User: The target is large ribosomal subunit protein uL22 from Mycoplasma mobile.

Target sequence: MESRATVKVQRISARKARLVADLIRYKSANDALSILYNTNKKASALFIKLLNSAVANAINNHGMNNEKLVVEKVLVNEGPTLKRFQPRSQGRAYSIFKRTSHLEIVLKEK

Starting nanobody, numbered sequentially: QVQLVESGGGLVQAEGSLRLSCLVSGDTFGDALIGWYRQAPGKQREFVARIFGEYMIKYADSVRGRFTISKDNSKKTLYLQMGSLQPEDTAVYYCRLLNFGVYWGQGTQVTVSS

This is the structural model for those sequences.
Amino acid sequence: MESRATVKVQRISARKARLVADLIRYKSANDALSILYNTNKKASALFIKLLNSAVANAINNHGMNNEKLVVEKVLVNEGPTLKRFQPRSQGRAYSIFKRTSHLEIVLKEK
Amino acid sequence: QVQLVESGGGLVQAEGSLRLSCLVSGDTFGDALIGWYRQAPGKQREFVARIFGEYMIKYADSVRGRFTISKDNSKKTLYLQMGSLQPEDTAVYYCRLLNFGVYWGQGTQVTVSS
Repeated sequence: MESRATVKVQRISARKARLVADLIRYKSANDALSILYNTNKKASALFIKLLNSAVANAINNHGMNNEKLVVEKVLVNEGPTLKRFQPRSQGRAYSIFKRTSHLEIVLKEK
Repeated sequence: QVQLVESGGGLVQAEGSLRLSCLVSGDTFGDALIGWYRQAPGKQREFVARIFGEYMIKYADSVRGRFTISKDNSKKTLYLQMGSLQPEDTAVYYCRLLNFGVYWGQGTQVTVSS
């Protein structure tokens, strides 16, 4: 039995998110949390919130034991590129493109 | 701005019990990693217990089975129920909150006499 949590269109590149995802894959939920708090990266904060959601889903929706939870999968998929305008004093703005990612954590009971 | 105020410390005999409280002011209590550390005189501050959300709890090995961490989100209060206290548990106990910054309380003294 698995528990999932997904967030979409997070303002982080897939490459940067995958670096953090690799640190927590296959760890217990508690070890993953410790790793994320000791990793001072933007993606770490996003994964902390996502991990909390996945743990809550496991307990509330699947009746899993939080002490047995393991990070089975950490999925990072590219999302849409967002357009942002940079103001300039010349009366024209130009576009800046911000990459996004879809993030998912899958927990299982071991 | 986050402020942490510990209370509940005091003098207790060995095998006794105490409950510490940490009142948190600020808007981020429910989403923070919050816990207890302690420091005996002349020693480094050491981890005791922490909680994140409702379910993710960790204890130091030296206190597992004797101490229980909990929180009440409506009162914005973190608790530490300490049982089977021994003289080596004597220390100043600090509440610590982590939420994109590290916040410490002023500490509360726990003294366990033999």

Reply: All structures and outcomes here are computed rather than measured, with each effect judged by comparing predicted interfaces.

User: Is Leu33Tyr in the binder expected to weaken binding?

Reply: Yes, weaker binding is predicted. In the parent, meaning the best design so far, this CDR1 leucine rests against target Tyr37. With tyrosine, the binder has no reliably predicted position, perhaps because the larger ring crowds that spot. The parent stays.

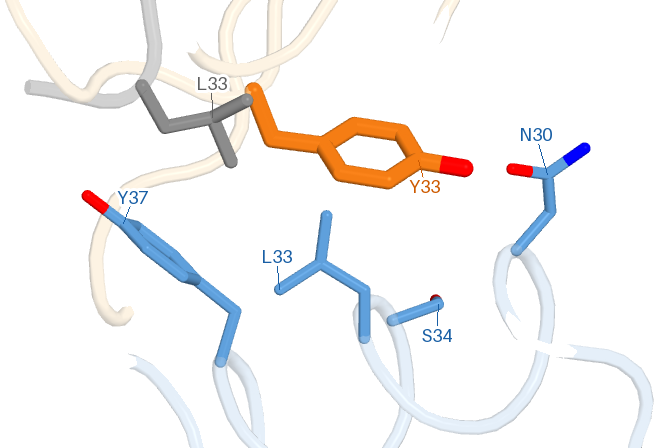
Leu33Tyr, old side chain gray and new orange, with target Asn30, Leu33, Ser34 and Tyr37 in blue. Throughout, dashed lines are the polar contacts of just the one model drawn; the text counts only contacts that most of the models share.

User: Which way, if any, does binding move with Phe52Tyr/Leu98Ser/Val102Asp?

Reply: No real change is predicted, so the parent stays. In CDR2, Tyr52 keeps phenylalanine's contacts with target Ile48 and Asn52 but loses target Leu33, while binder Met56 loses target Ala29. In CDR3, Ser98 meets target Tyr37 as leucine does, and position 102 has no lasting contact either way.

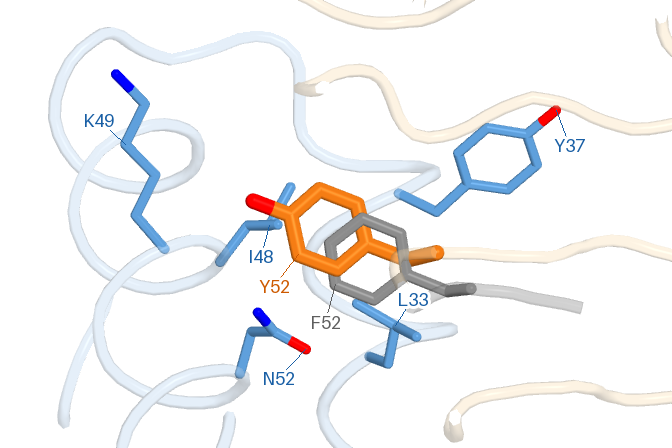
Phe52Tyr beside target Leu33, Tyr37, Ile48, Lys49 and Asn52.

User: Is Arg50Tyr/Tyr55Gln a gain or a loss?

Reply: A predicted loss, and it is dropped. In the parent's CDR2, Arg50 hydrogen-bonds to target Ser34. Binder Tyr55 lies against target Ala56 and Ile59, hydrogen-bonds to Asn60, and bonds through its backbone to Asn66. The variant cannot be placed with confidence. Glutamine may cover that helical surface less well than a ring, but either mutation could be responsible.

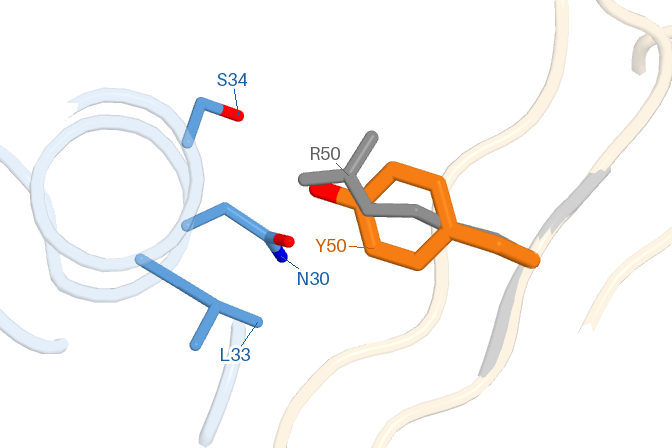
Arg50Tyr overlaid on the parent's pose, near target Asn30, Leu33 and Ser34.

User: Does the binder attach better after Leu33Phe/Tyr55Thr/Leu98His?

Reply: No, it is predicted to attach less well, and the parent stays. Binder Leu33 and Leu98, which both touch target Tyr37, become rings, while the ring covering target Ala56 and Ile59 gives way to a short threonine. No dependable arrangement emerges, and the effects cannot be separated.

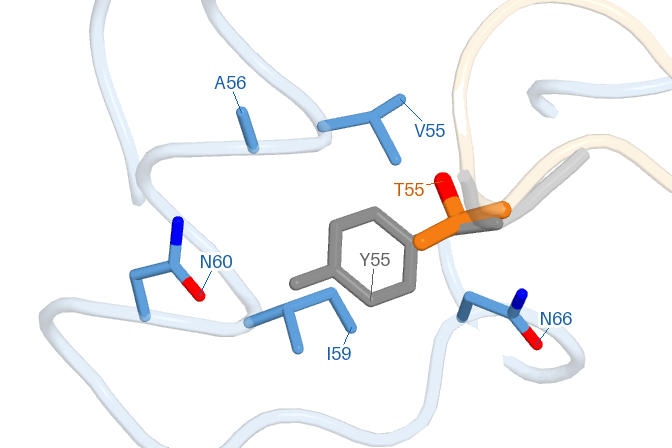
Tyr55Thr overlaid on the parent's pose, near target Ala56, Ile59, Asn60 and Asn66.

User: What happens to binding with Asp31Asn/Tyr55Ser/Met56Val?

Reply: It is expected to go down, so these are discarded. The parent's Asp31, in CDR1, only grazes target Tyr37, but its Met56, in CDR2, sits among target Ala29, Leu33, Leu51 and Val55. Valine may be too short for that hydrophobic patch, and serine lacks the broad face of binder Tyr55, though the variant's placement is too uncertain to tell.

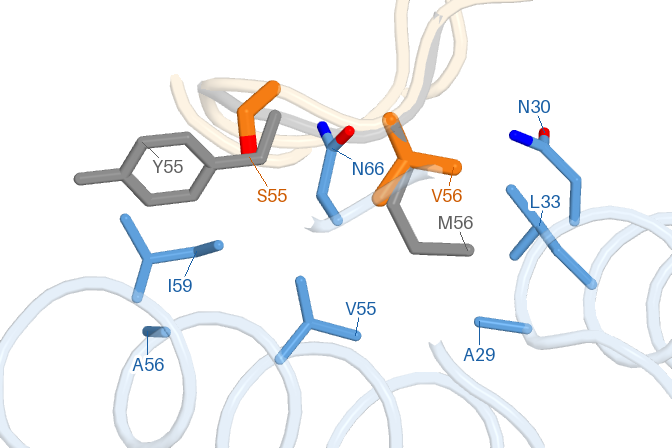
Met56Val and Tyr55Ser overlaid on the parent's pose, near target Ala29, Leu33, Val55, Ala56 and Ile59.

User: Is the Asp31Met/Tyr55His/Met56Gly variant expected to bind less well than the parent?

Reply: Yes, weaker binding is predicted, and the parent stays. The same binder positions change, again leaving no trustworthy pose. Glycine offers the target's hydrophobic patch no side chain, and histidine is smaller and more polar than tyrosine. Lost packing plausibly matters more than the glancing contact of binder Asp31.

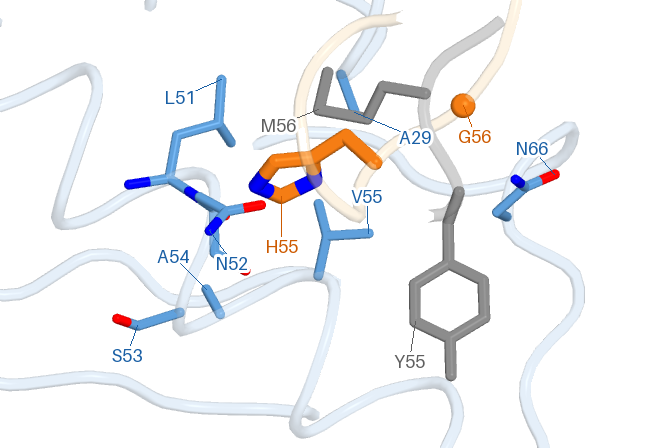
Met56Gly and Tyr55His overlaid on the parent's pose, near target Ala29, Leu51, Asn52, Val55 and Asn66.

User: In which direction does Arg50Gln/Leu98Asn take binding?

Reply: Sharply upward in the prediction, and this becomes the parent. Binder Asn98 still lies against target Tyr37 and adds a hydrogen bond to Asn38, which a leucine side chain cannot make. Binder Gln50 gives up arginine's bond to target Ser34 and only brushes it and Asn30.

Elsewhere, the backbone of binder Ile57 now bonds to target Asn66, and binder Lys58 meets target Asn30 and forms a salt bridge with target Asp31. A shorter residue at 50 may let CDR2 settle closer, but this step alone cannot divide the credit.

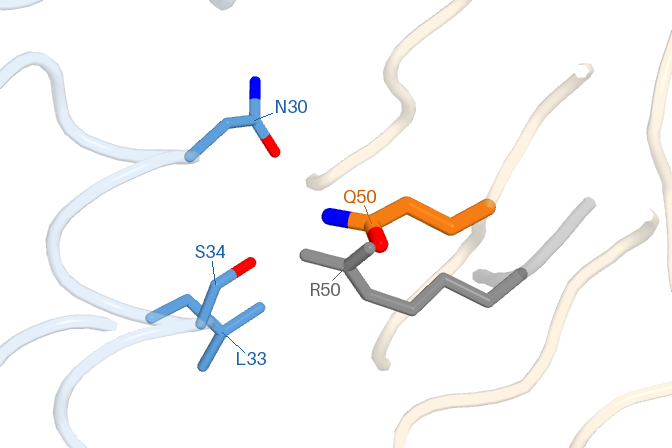
Arg50Gln beside target Asn30, Leu33 and Ser34.

User: Does Asp31Thr/Ile57Leu/Asn99Leu count as a gain or a loss?

Reply: A large predicted loss, so it is not kept. In the new parent, binder Asp31 hydrogen-bonds to target Tyr37, and binder Ile57 to target Asn30 and Asn66, both using their backbones. Asn99 in CDR3 hardly reaches target Tyr37. The variant has no convincing placement, which these contacts do not readily explain, since the backbone groups remain available.

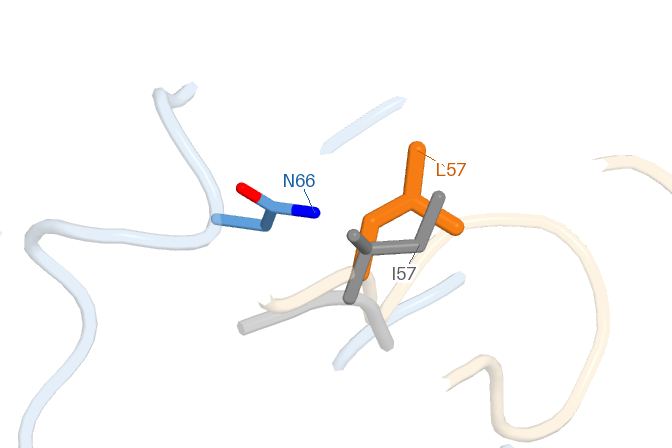
Ile57Leu beside target Asn66.

User: After Lys58Tyr, does the binder attach better than before?

Reply: Yes, it is predicted to attach far better, and Tyr58 is carried forward. This CDR2 position loses its salt bridge to target Asp31, but the ring spreads over target Ala29, Asn30, Asn66 and Glu67, with a hydrogen bond to Asn66. Binder Leu33 also reaches target Leu33, binder Gln50 bonds to target Asn30, and binder Tyr55 presses against target Asn60. Broad packing with a polar tip seems to suit this site better than a flexible charge.

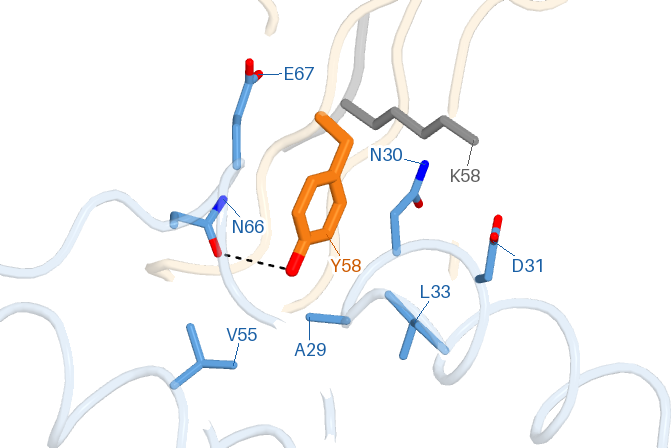
Lys58Tyr among target Ala29, Asn30, Asp31, Asn66 and Glu67.

User: What does Ile34Leu/Phe52Tyr/Val102Ser do to binding?

Reply: Predicted binding goes up, and all three join the parent. Binder Tyr52 touches target Leu33, Tyr37, Ile48 and Asn52, just as phenylalanine does by this stage. Binder positions 34 in CDR1 and 102 in CDR3 make no persistent contact before or after. The contacts therefore leave the gain unexplained.

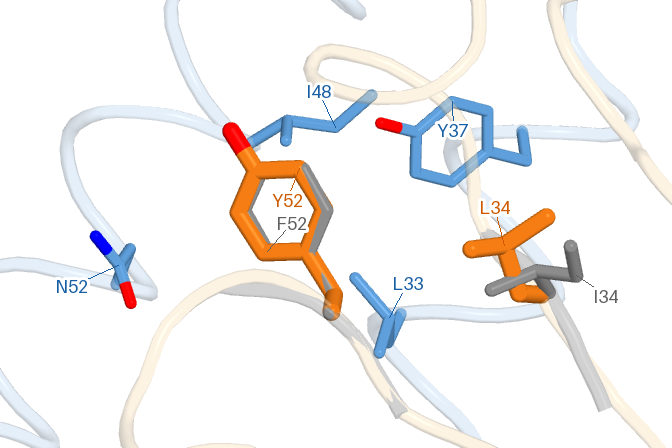
Phe52Tyr and Ile34Leu with target Leu33, Tyr37, Ile48 and Asn52.

User: Would one expect Tyr55Gly to bind less well than the parent?

Reply: Yes, much weaker binding is expected, so tyrosine stays. Glycine removes the side chain that covers target Ala56, Ile59 and Asn60 and hydrogen-bonds to Asn60, and the binder's position becomes uncertain. Added flexibility might also disturb the backbone bond to target Asn66. This isolated mutation suggests that replacing Tyr55 contributes to the earlier combined losses.

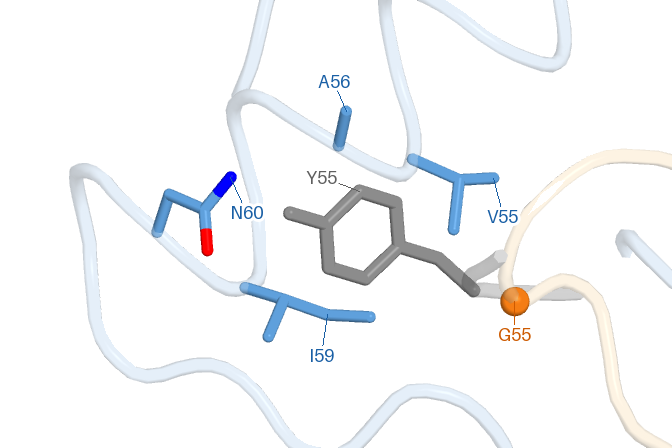
Tyr55Gly overlaid on the parent's pose, near target Val55, Ala56, Ile59 and Asn60.

User: Which way does binding go with Tyr52Asp/Tyr58Phe/Tyr59His?

Reply: Steeply downward in the prediction, and the parent stays. Binder Asp52 would put a charge beside hydrophobic target Leu33 and Ile48. Binder Phe58 lacks the hydroxyl that probably bonds to target Asn66, while binder Tyr59 only skims target Glu67 to begin with. Burying a charge is a plausible cause, but the variant has no reliable pose and no mutation is isolated.

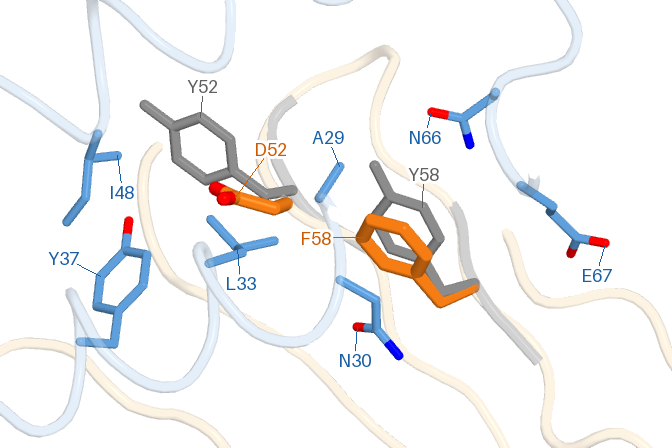
Tyr58Phe and Tyr52Asp overlaid on the parent's pose, near target Asn30, Leu33, Tyr37, Ile48 and Asn66.

User: Is Gln50Arg on its own a gain or a loss?

Reply: A large predicted loss, so glutamine stays. Binder Gln50 hydrogen-bonds to target Asn30 and Ser34, whereas arginine bonds only to Asn30. Over in CDR3, Phe100 loses contact with target Thr39, Asn40 and Ser44. The longer, charged side chain may alter how the whole binder sits, which supports a role for Arg50Gln in the earlier paired gain.

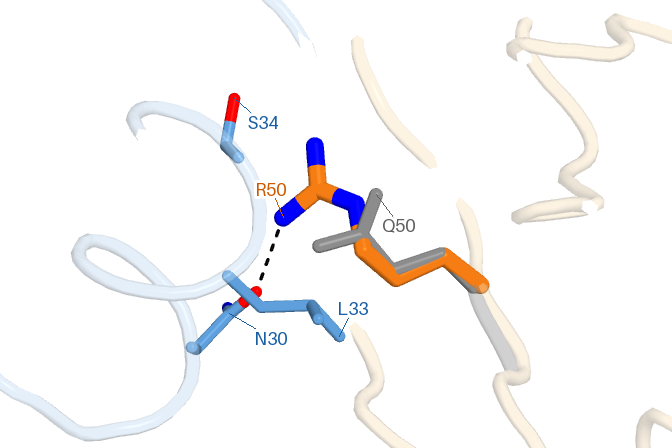
Gln50Arg beside target Asn30, Leu33 and Ser34.

User: Does Asp31Glu/Gln50Arg/Tyr58Lys make the binder attach better?

Reply: No, modelled attachment is far poorer, and it is dropped. Binder Glu31 keeps the backbone bond to target Tyr37. Binder Arg50 trades glutamine's bonds for one to the backbone of target Asn30, and binder Lys58 merely grazes Asn30, losing tyrosine's packing and its bond to target Asn66.

Contacts also vanish between binder Leu33 and target Leu33, binder Ile57 and target Asn66, and the binder's framework Arg64 and target Glu67. The result agrees with the single mutations at 50 and 58.

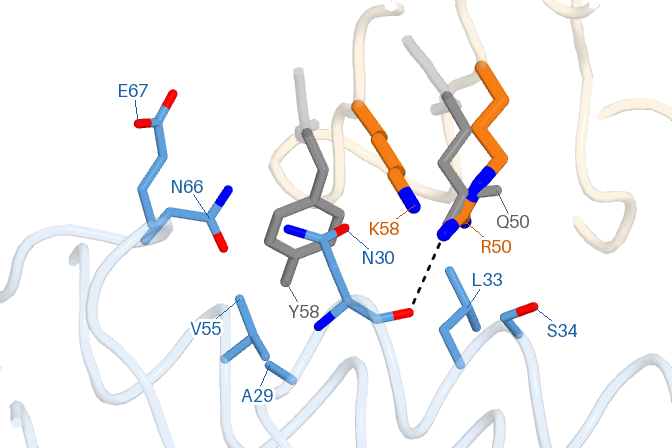
Tyr58Lys and Gln50Arg among target Ala29, Asn30, Ser34, Asn66 and Glu67.

User: What happens to binding with Gln50Arg/Tyr55Lys?

Reply: It is predicted to fall a long way, and the parent stays. Binder Arg50 bonds to target Asn30 and leans on target Leu33 and Ser34, without the Ser34 hydrogen bond. Of tyrosine's partners, binder Lys55 retains only target Ile59. The binder shifts, so its Asp31 loses the bond to target Tyr37 and its Tyr52 leaves target Leu33 and Tyr37. Since Gln50Arg is costly alone, lysine's share is unclear.

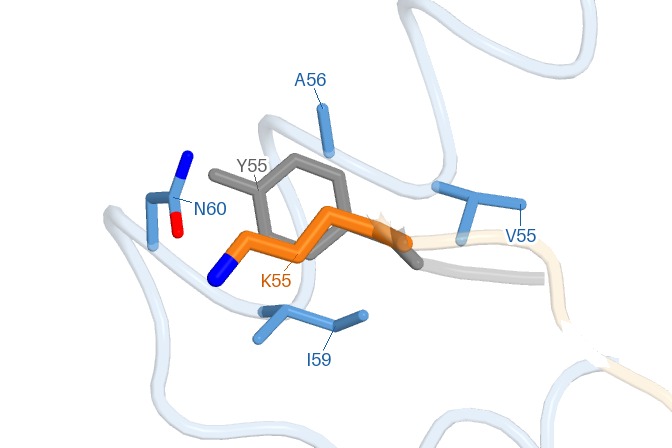
Tyr55Lys beside target Val55, Ala56, Ile59 and Asn60.

User: Is poorer binding expected with Leu33Trp/Tyr52Leu?

Reply: Yes, far poorer binding is predicted, and neither is kept. In the parent, both residues touch target Leu33 and Tyr37, with binder Tyr52 extending to target Ile48 and Asn52. Tryptophan may overfill this shared space while leucine covers less of it, though no dependable pose is available to show that.

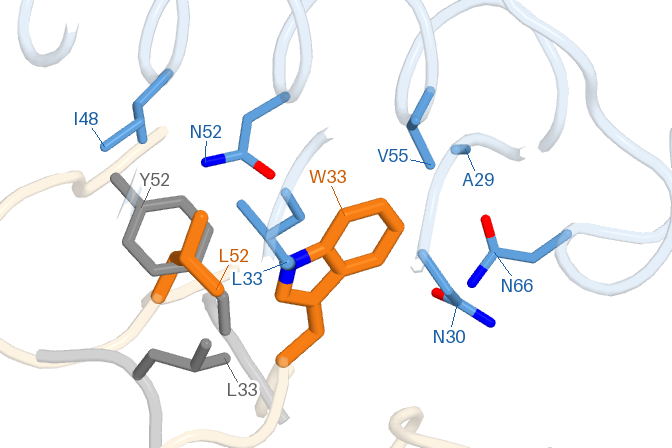
Tyr52Leu and Leu33Trp overlaid on the parent's pose, near target Asn30, Leu33, Ile48 and Asn52.

User: What is the direction of any change with Leu33Gly?

Reply: Predicted binding moves strongly downward, so leucine stays. Glycine removes the side chain resting on target Leu33 and Tyr37, and the binder can no longer be placed reliably. As every variant with an aromatic residue here also fares worse, the site appears to need hydrophobic contact of moderate size.

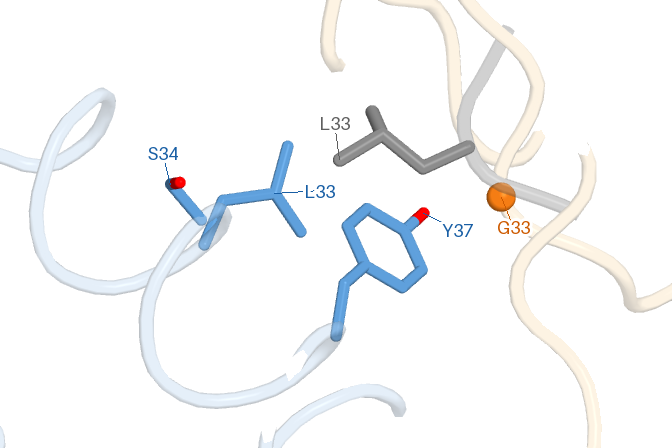
Leu33Gly beside target Leu33, Ser34 and Tyr37.

User: Which design is best overall?

Reply: The one carrying Ile34Leu/Arg50Gln/Phe52Tyr/Lys58Tyr/Leu98Asn/Val102Ser. It is predicted to bind far better than the starting nanobody, with a confidently modelled interface.

Final sequence: QVQLVESGGGLVQAEGSLRLSCLVSGDTFGDALLGWYRQAPGKQREFVAQIYGEYMIYYADSVRGRFTISKDNSKKTLYLQMGSLQPEDTAVYYCRLNNFGSYWGQGTQVTVSS

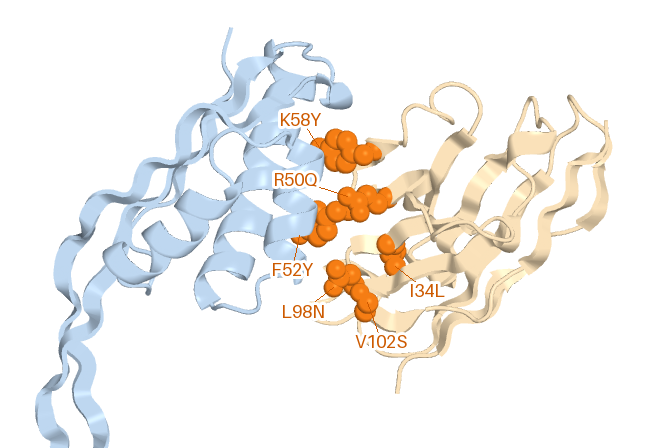
The whole final complex, target pale blue and binder pale orange, with side chains that differ from the start as orange spheres.

User: What does this target want from a binder?

Reply: The predictions favor hydrophobic and aromatic packing on its helices, edged with neutral hydrogen-bonding groups, largely from CDR2. Single mutations give the clearest support to binder Tyr55 over target Ala56, Ile59 and Asn60; binder Tyr58 against target Ala29, Asn30 and Asn66; binder Gln50 bonding to target Asn30 and Ser34; and a medium-sized leucine at binder 33 against target Leu33 and Tyr37.

Contacts and combined mutations suggest, less firmly, an aromatic ring at binder 52, a long hydrophobic methionine at 56, and a small amide at 98 that can bond to target Asn38. Binder Phe100 covers target Tyr37, the Thr39 and Asn40 loop, and the following helix. Backbone bonds from binder Asp31 and Ile57, and a salt bridge from binder Arg64 to target Glu67, complete the interface.

In the binder, the predictions favor avoiding arginine at 50, lysine at 58, and glycine or bulky rings at 33, and they favor leaving Tyr55 intact. Shortening Met56 or putting aspartate or leucine at 52 also looks unfavorable, though those mutations appear only alongside others.